A phenylalanine sits in a loop of our target, an AMP-binding protein from Chitinophaga sp. GbtcB8, at a site it shares with aliphatic, polar and charged residues.

The target sequence, possibly a single domain: MLTYRQLDEHANRLAHYLQTKYSVGNGVLVGIFQERSEWQVISILGIMKAGAAYVPVDPAYPQERIRYILSDSDLRVLLDEAALSQFREELADYPVTALPRTLQPD

The starting binder, a 116-residue nanobody: EVQLQASGGGLVQAGGSLRLSCAASRSIPNIIEEGWYRQAPGKQRELVASIDILNDTNYPDSVKGRFAISRDNAENTVYLQMNSLKPEDTAVYYCNTVTLRRGQFWGQGTQVTVSS

Folding the sequences together gives this model.
């Protein structure tokens, strides 16, 4: 079980990973294609910390909805298990400090 | 610099079996589809098996029931099990990985030759 601090630190690292690997920032969409876990929470937080918006692609959605999202949503990147595995292998390369952010109202 | 390495081809008698492997040098994020294609001399490259992000498989009628695609995500490897091989299956076999935003990776071919 991760502490609140550990979740925040992982989310900060993930935000740096997204910016470094995929140029994720304001106006960018990042998909989340994962089973439920604390890594899904880390992904949501990390995407927001990077200044981007997340798009849930739940494996339990109807297949036609998943196909539509993947083909039509202009996702910069999909945080699937392979992407998470790459991030976890490179975890120490990314800072635990928060990024400067621009907050945008909905 | 992800590389796909196809292997397992060879010479086999009709009715025999082969198992092809396609190993990626590291995990590839954002895979939406993986597949095997084949090309005989003078013919167009054709799909023989695919598996998508939802684990749906697809096969042309010419190989359905004889070929089976599978993957092992822990080993970053996709397999093609080929059973009941016929001389018509003789071709160079290629593996292919498709990622989000139309990225593609192709392995080098592996020759399969089926003698009568």

Every structure and outcome here is a computed prediction, and none comes from an assay. Numbering runs sequentially along each chain, without an antibody scheme. Each trial alters the best design so far and is judged against it.

Q: The binder's Arg101, in CDR3, forms a salt bridge with target Asp74, hydrogen-bonds to the Leu75 backbone and rests against Arg76. How does arginine 101 to glutamate look for binding?

A: Poor; predicted binding deteriorates, and Arg101 stays. No reliable pose emerges, but a negative charge facing target Asp74 would probably turn attraction into repulsion.

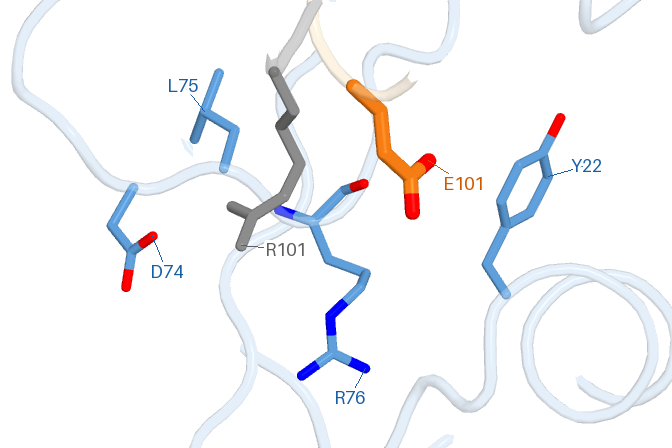
Arginine 101 to glutamate, overlaid on the earlier pose, with the old side chain gray, the new one orange and target Tyr22, Asp74, Leu75 and Arg76 blue. In every panel, a dashed line is a polar contact in that particular model; a bond that most other predictions lack is treated as absent in the text.

Q: Next door, the binder's Leu100 lies against target Leu75 and Val77. Does leucine 100 to proline improve complementarity at the interface?

A: No, modelled binding worsens sharply, and Leu100 stays. The variant has no dependable placement. Proline likely removes hydrophobic contact while constraining the backbone of CDR3.

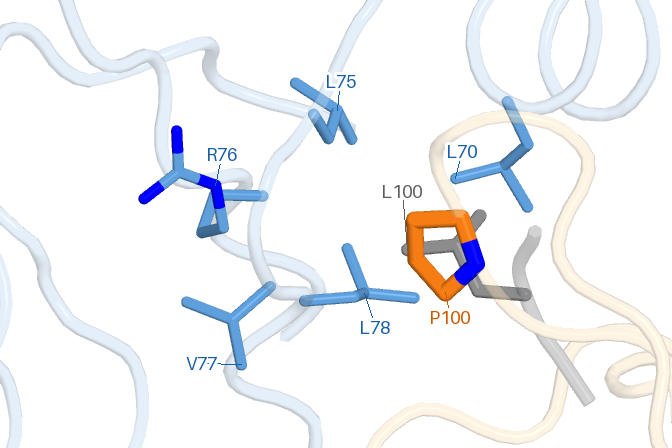
Leucine 100 to proline, near target Leu70, Leu75 and Val77.

Q: In CDR2, Leu54 touches target Gln63, Ile66 and Arg67. Is leucine 54 to glutamine a neutral change for binding?

A: No, it is predicted to be beneficial, and it is carried forward. Gln54 meets target Phe33 and Ile66 and hydrogen-bonds to the backbone of Pro59 and Tyr61. Its amide seems to satisfy a target loop in a way leucine cannot. Elsewhere, binder Ile32 gains contact with target Leu70 and binder Asp52 bonds to target Gln63, while the losses include binder Asp56's salt bridge to target Arg67.

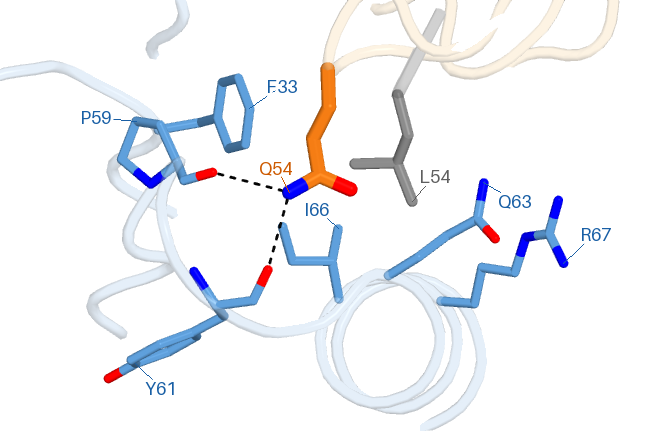
Leucine 54 to glutamine, with target Phe33, Pro59, Tyr61 and Ile66.

Q: Binder Leu100 now contacts target Leu70, Leu75 and Val77. Plainly, does leucine 100 to methionine help or harm binding?

A: It harms predicted binding and is dropped. Met100 keeps those partners and adds target Leu78, and other contacts appear, but binder Gln54 loses its bond to target Tyr61. That loss may outweigh the additions.

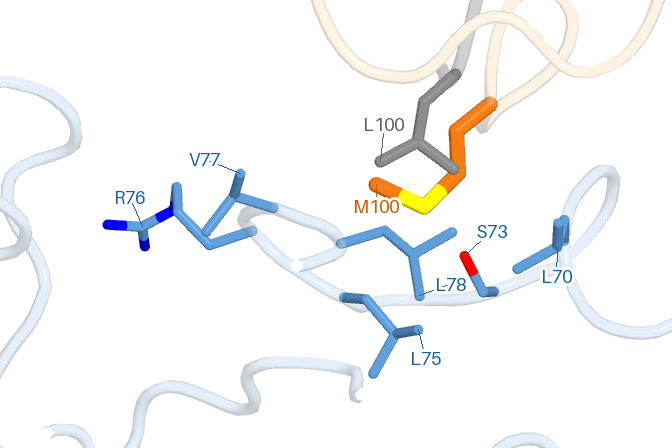
Leucine 100 to methionine, among target Leu70, Leu75, Val77 and Leu78.

Q: Asp56, in CDR2, now only grazes target Gln63. If we changed aspartate 56 to tyrosine, would binding suffer?

A: No, it is expected to improve, and the change is kept. Tyr56 settles against target Gln63, probably because a broad ring covers this helical residue better than a short carboxylate does.

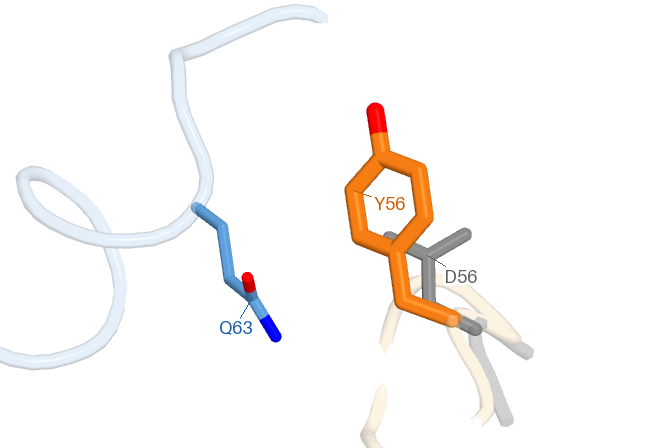
Aspartate 56 to tyrosine, beside target Gln63.

Q: Binder Gln54 touches target Phe33 and Ile66 and bonds to the backbone of Pro59 and Tyr61. In what direction, if any, would glutamine 54 to asparagine move binding?

A: Downward, by prediction, so Gln54 stays. Asn54 still reaches target Pro59 and Ile66 but loses Tyr61 and Phe33. The same amide, on a chain one carbon shorter, apparently cannot span the site.

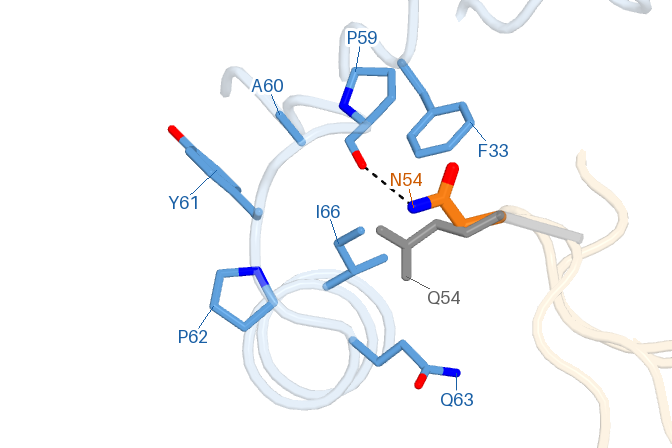
Glutamine 54 to asparagine, with target Phe33, Pro59, Tyr61 and Ile66.

Q: Ile53, in CDR2, leans on target Phe33, while binder Arg101 holds target Asp74 and the Leu75 backbone. How do isoleucine 53 to serine and arginine 101 to lysine look together?

A: Very poor; computed binding deteriorates greatly, and neither is kept. No trustworthy pose is found. Serine may give up hydrophobic contact, and lysine may miss arginine's hydrogen-bond geometry, but we cannot divide the blame.

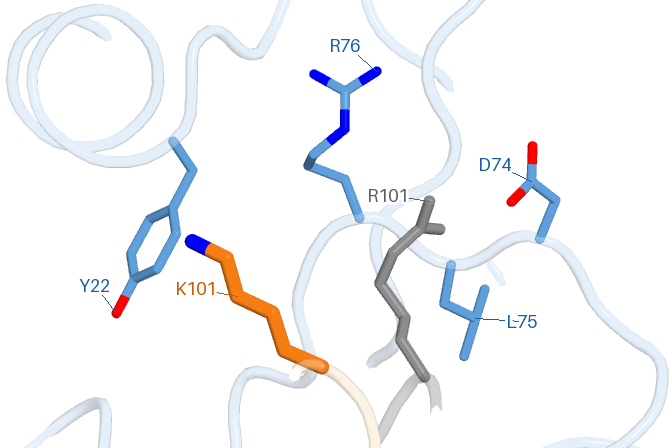
Arginine 101 to lysine, overlaid on the earlier pose near target Asp74 and Leu75.

Q: Return to binder Gln54, set against target Phe33 and Ile66 and bonded to Pro59 and Tyr61. Does changing glutamine 54 to leucine, the original residue, improve the fit?

A: No, predicted binding becomes far worse, and Gln54 remains. Leu54 contacts target Phe33, Gln63 and Ile66 but makes no bonds to the backbone, which suggests those bonds are glutamine's main contribution.

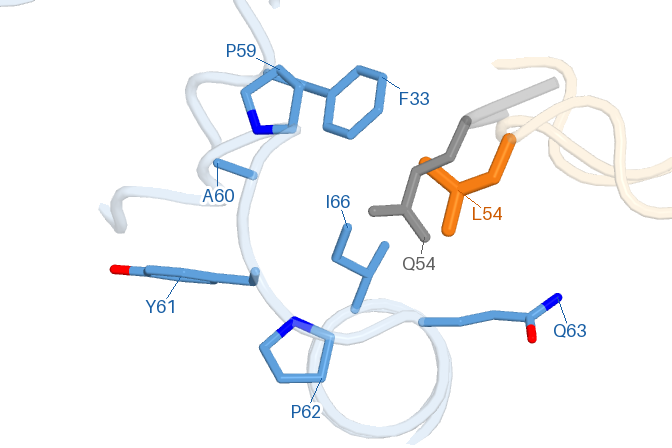
Glutamine 54 to leucine, with target Phe33, Pro59, Tyr61, Gln63 and Ile66.

Q: With those same Gln54 contacts in place, including the target's aromatic Phe33, is glutamine 54 to phenylalanine neutral?

A: No, it is modelled as severely detrimental and is discarded. There is no convincing pose to inspect. The ring cannot replace the amide's hydrogen bonds and may also be too bulky.

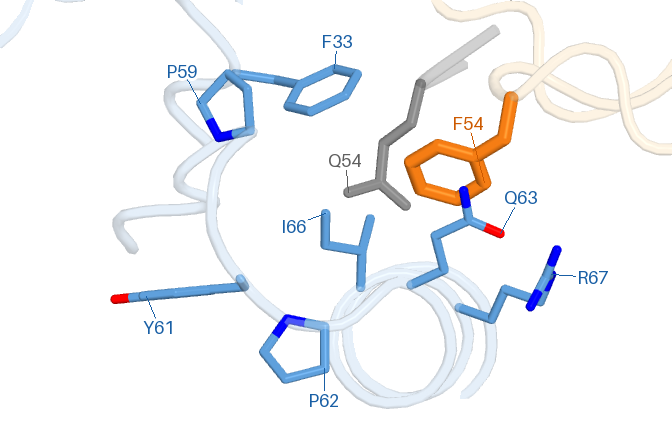
Glutamine 54 to phenylalanine, near target Phe33, Pro59, Tyr61 and Ile66.

Q: Binder Ile53 rests on target Phe33. Put simply, does isoleucine 53 to methionine help or harm?

A: It helps predicted binding and is carried forward. Met53 touches both Phe33 and Leu70 of the target, so its longer, flexible chain plausibly fills this hydrophobic patch better. In CDR1, Pro29 gains contact with target Ala83 and Gln86, and the backbone of binder Ser27 bonds to that same Gln86.

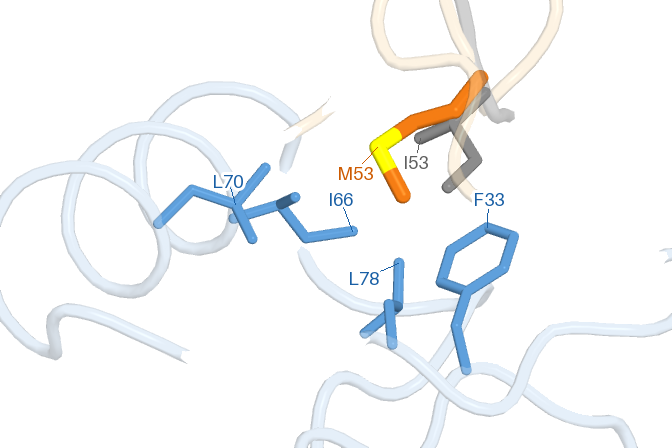
Isoleucine 53 to methionine, among target Phe33, Ile66, Leu70 and Leu78.

Q: Asn55, in CDR2, has no lasting contact with the target. Would binding suffer on changing asparagine 55 to glycine?

A: No, it is expected to hold steady, and the change is not adopted. Gly55 also finds no partner, so this side chain probably contributes little. Binder Leu100 loses target Leu75 at no evident cost.

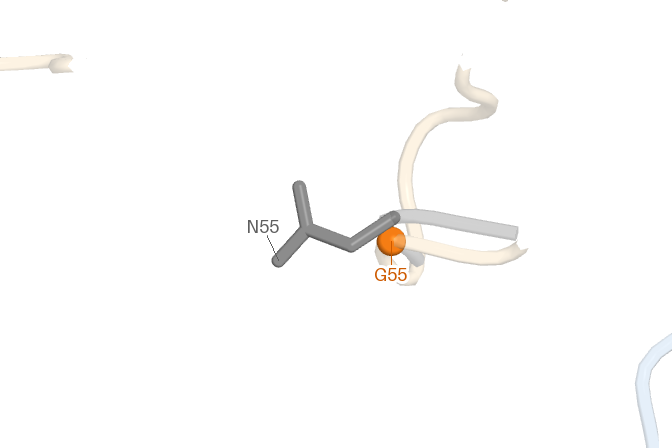
Asparagine 55 to glycine, with no target residue close enough to draw.

Q: Neither Arg26 in CDR1 nor Thr99 in CDR3 consistently touches the target. Which way, if any, would arginine 26 to tyrosine plus threonine 99 to leucine move binding?

A: Upward in the prediction, and both join the best design so far. Tyr26 just brushes target Gln86, Leu99 has no stable contact, and binder Leu100 and Arg101 both lose target Leu75. These contacts do not explain the gain, and neither change can be credited alone.

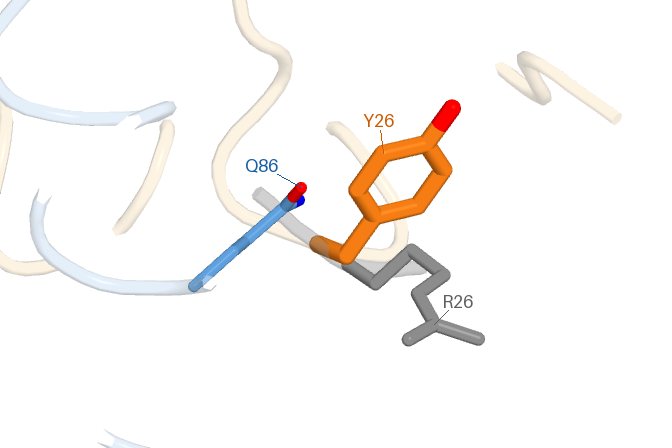
Arginine 26 to tyrosine, beside target Gln86.

Q: Binder Tyr56 lies against target Gln63. How does tyrosine 56 to glutamate look?

A: Poor; computed binding weakens, and Tyr56 stays. Glu56 hardly reaches target Gln63, much like the earlier aspartate, which again suggests that the ring's surface matters. Binder Ile32 and Leu100 also lose target Leu70 and Val77, respectively.

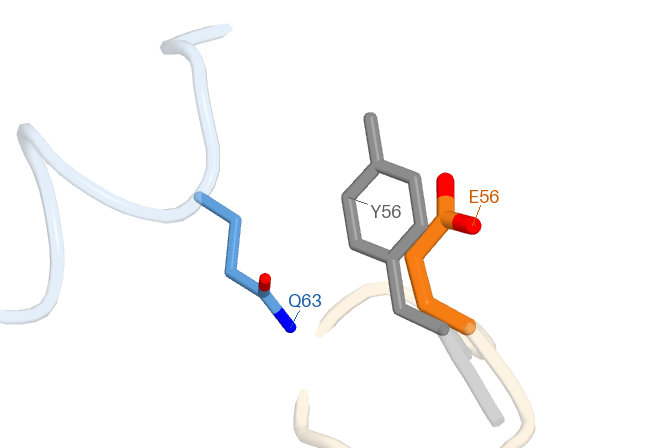
Tyrosine 56 to glutamate, beside target Gln63.

Q: Binder Met53 spans target Phe33 and Leu70. Does methionine 53 to arginine improve complementarity?

A: No, predicted binding falls steeply, and Met53 stays. The variant cannot be placed with confidence. Arginine is also long and flexible, but burying its charge among hydrophobic side chains is probably costly.

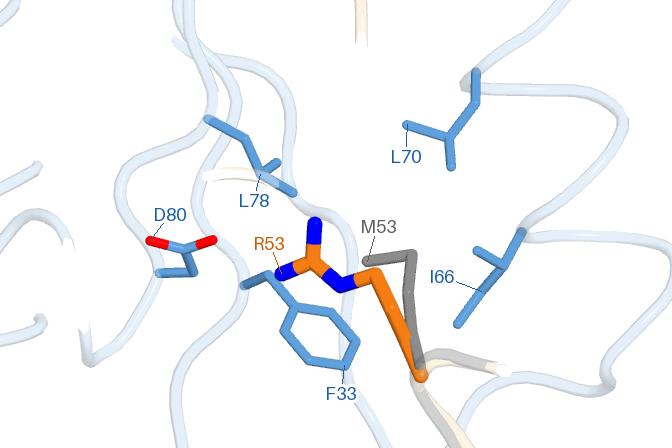
Methionine 53 to arginine, overlaid on the earlier pose near target Phe33, Leu70, Leu78 and Asp80.

Q: Binder Leu100 now rests only on target Val77. In this setting, is leucine 100 to methionine neutral?

A: Yes, neutral as modelled, and Leu100 is retained. Met100 contacts target Leu75, Val77 and Leu78, and binder Arg101 regains its backbone partner, while binder Ile32 loses target Leu70. This time binder Gln54 keeps its bond to target Tyr61, which may be why the earlier penalty disappears.

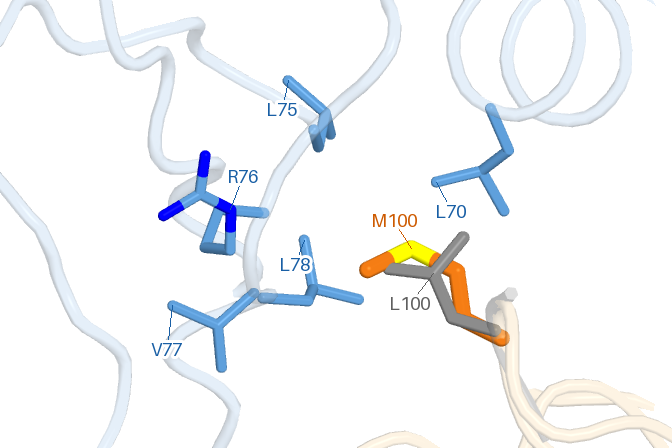
Leucine 100 to methionine, with target Leu75, Val77 and Leu78.

Q: Binder Asn55 still lacks a regular target partner. Does asparagine 55 to glycine help or harm now?

A: Neither, really; predicted binding is about the same, and Asn55 stays. Gly55 makes no lasting contact, and although binder Gln54 regains target Phe33, that brings no clear benefit.

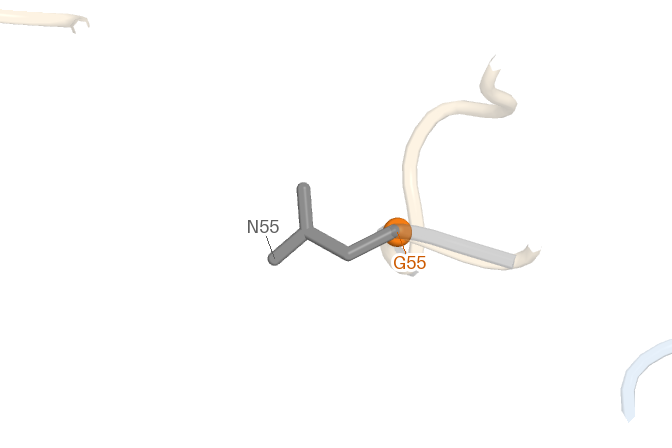
Asparagine 55 to glycine, with no target residue within drawing range.

Q: Arg102, in CDR3, has no persistent contact with the target. If we changed arginine 102 to glycine, would binding suffer?

A: No, computed binding holds steady, and the design stays as it is. Gly102 is likewise unengaged. Target Leu70 trades binder Ile32 for Leu100, and binder Arg101 recovers its bond to target Leu75. Unlike its neighbour Arg101, this arginine seems dispensable, presumably because it has no acidic partner on the target.

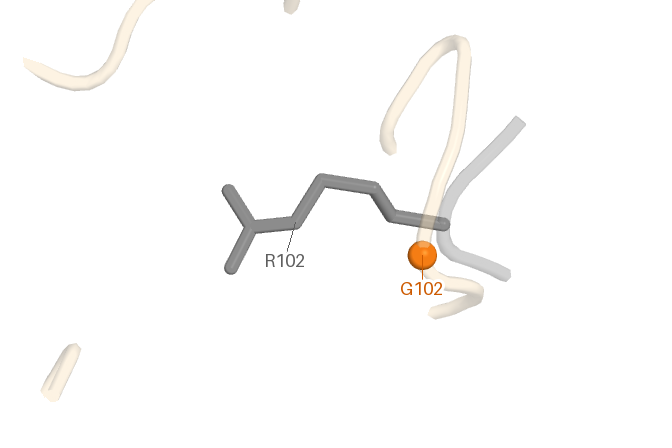
Arginine 102 to glycine, with no target residue near enough to show.

Q: Binder Tyr26 only skims target Gln86. In what direction, if any, would tyrosine 26 to phenylalanine move binding?

A: No direction; predicted binding stays put, and Tyr26 remains. Phe26 has no consistent target contact, so the hydroxyl and the light touch on Gln86 appear to matter little.

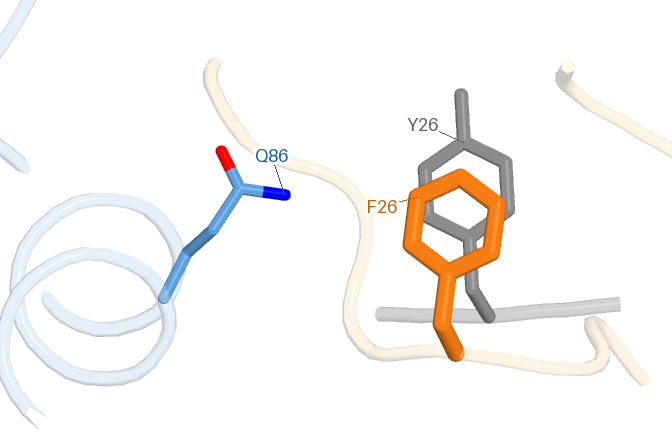
Tyrosine 26 to phenylalanine, beside target Gln86.

The best design overall carries arginine 26 to tyrosine, isoleucine 53 to methionine, leucine 54 to glutamine, aspartate 56 to tyrosine and threonine 99 to leucine. It is predicted to bind far better than the starting nanobody, with a confidently modelled interface.

Its sequence: EVQLQASGGGLVQAGGSLRLSCAASYSIPNIIEEGWYRQAPGKQRELVASIDMQNYTNYPDSVKGRFAISRDNAENTVYLQMNSLKPEDTAVYYCNTVLLRRGQFWGQGTQVTVSS

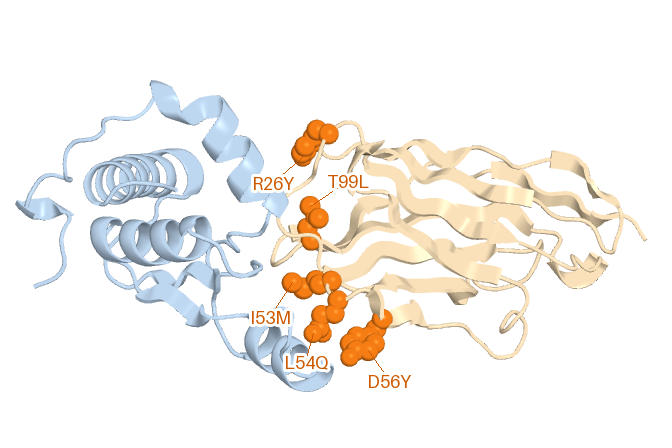
The final complex, with the target pale blue, the binder pale orange and side chains that differ from the start as orange spheres.

What, then, does this target want? The predictions favor a CDR2 with flexible, hydrophobic methionine at 53 against target Phe33 and Leu70, glutamine at 54 reaching the backbone of target Pro59 and Tyr61, and tyrosine at 56 over target Gln63. In CDR3 they favor leucine at 100 on target Val77 and arginine at 101 paired with target Asp74. CDR1 adds contacts through Ser27, Pro29, Asn30 and Ile32, although no trial varies them. Binder Tyr26 and Leu99 are supported only as a pair, while positions 55 and 102 tolerate glycine.

The predictions disfavor arginine at binder position 53, a shorter amide or a hydrophobic side chain at 54, acids at 56 or 101, and proline at 100. Extra contacts alone, as methionine at 100 shows, do not ensure better predicted binding.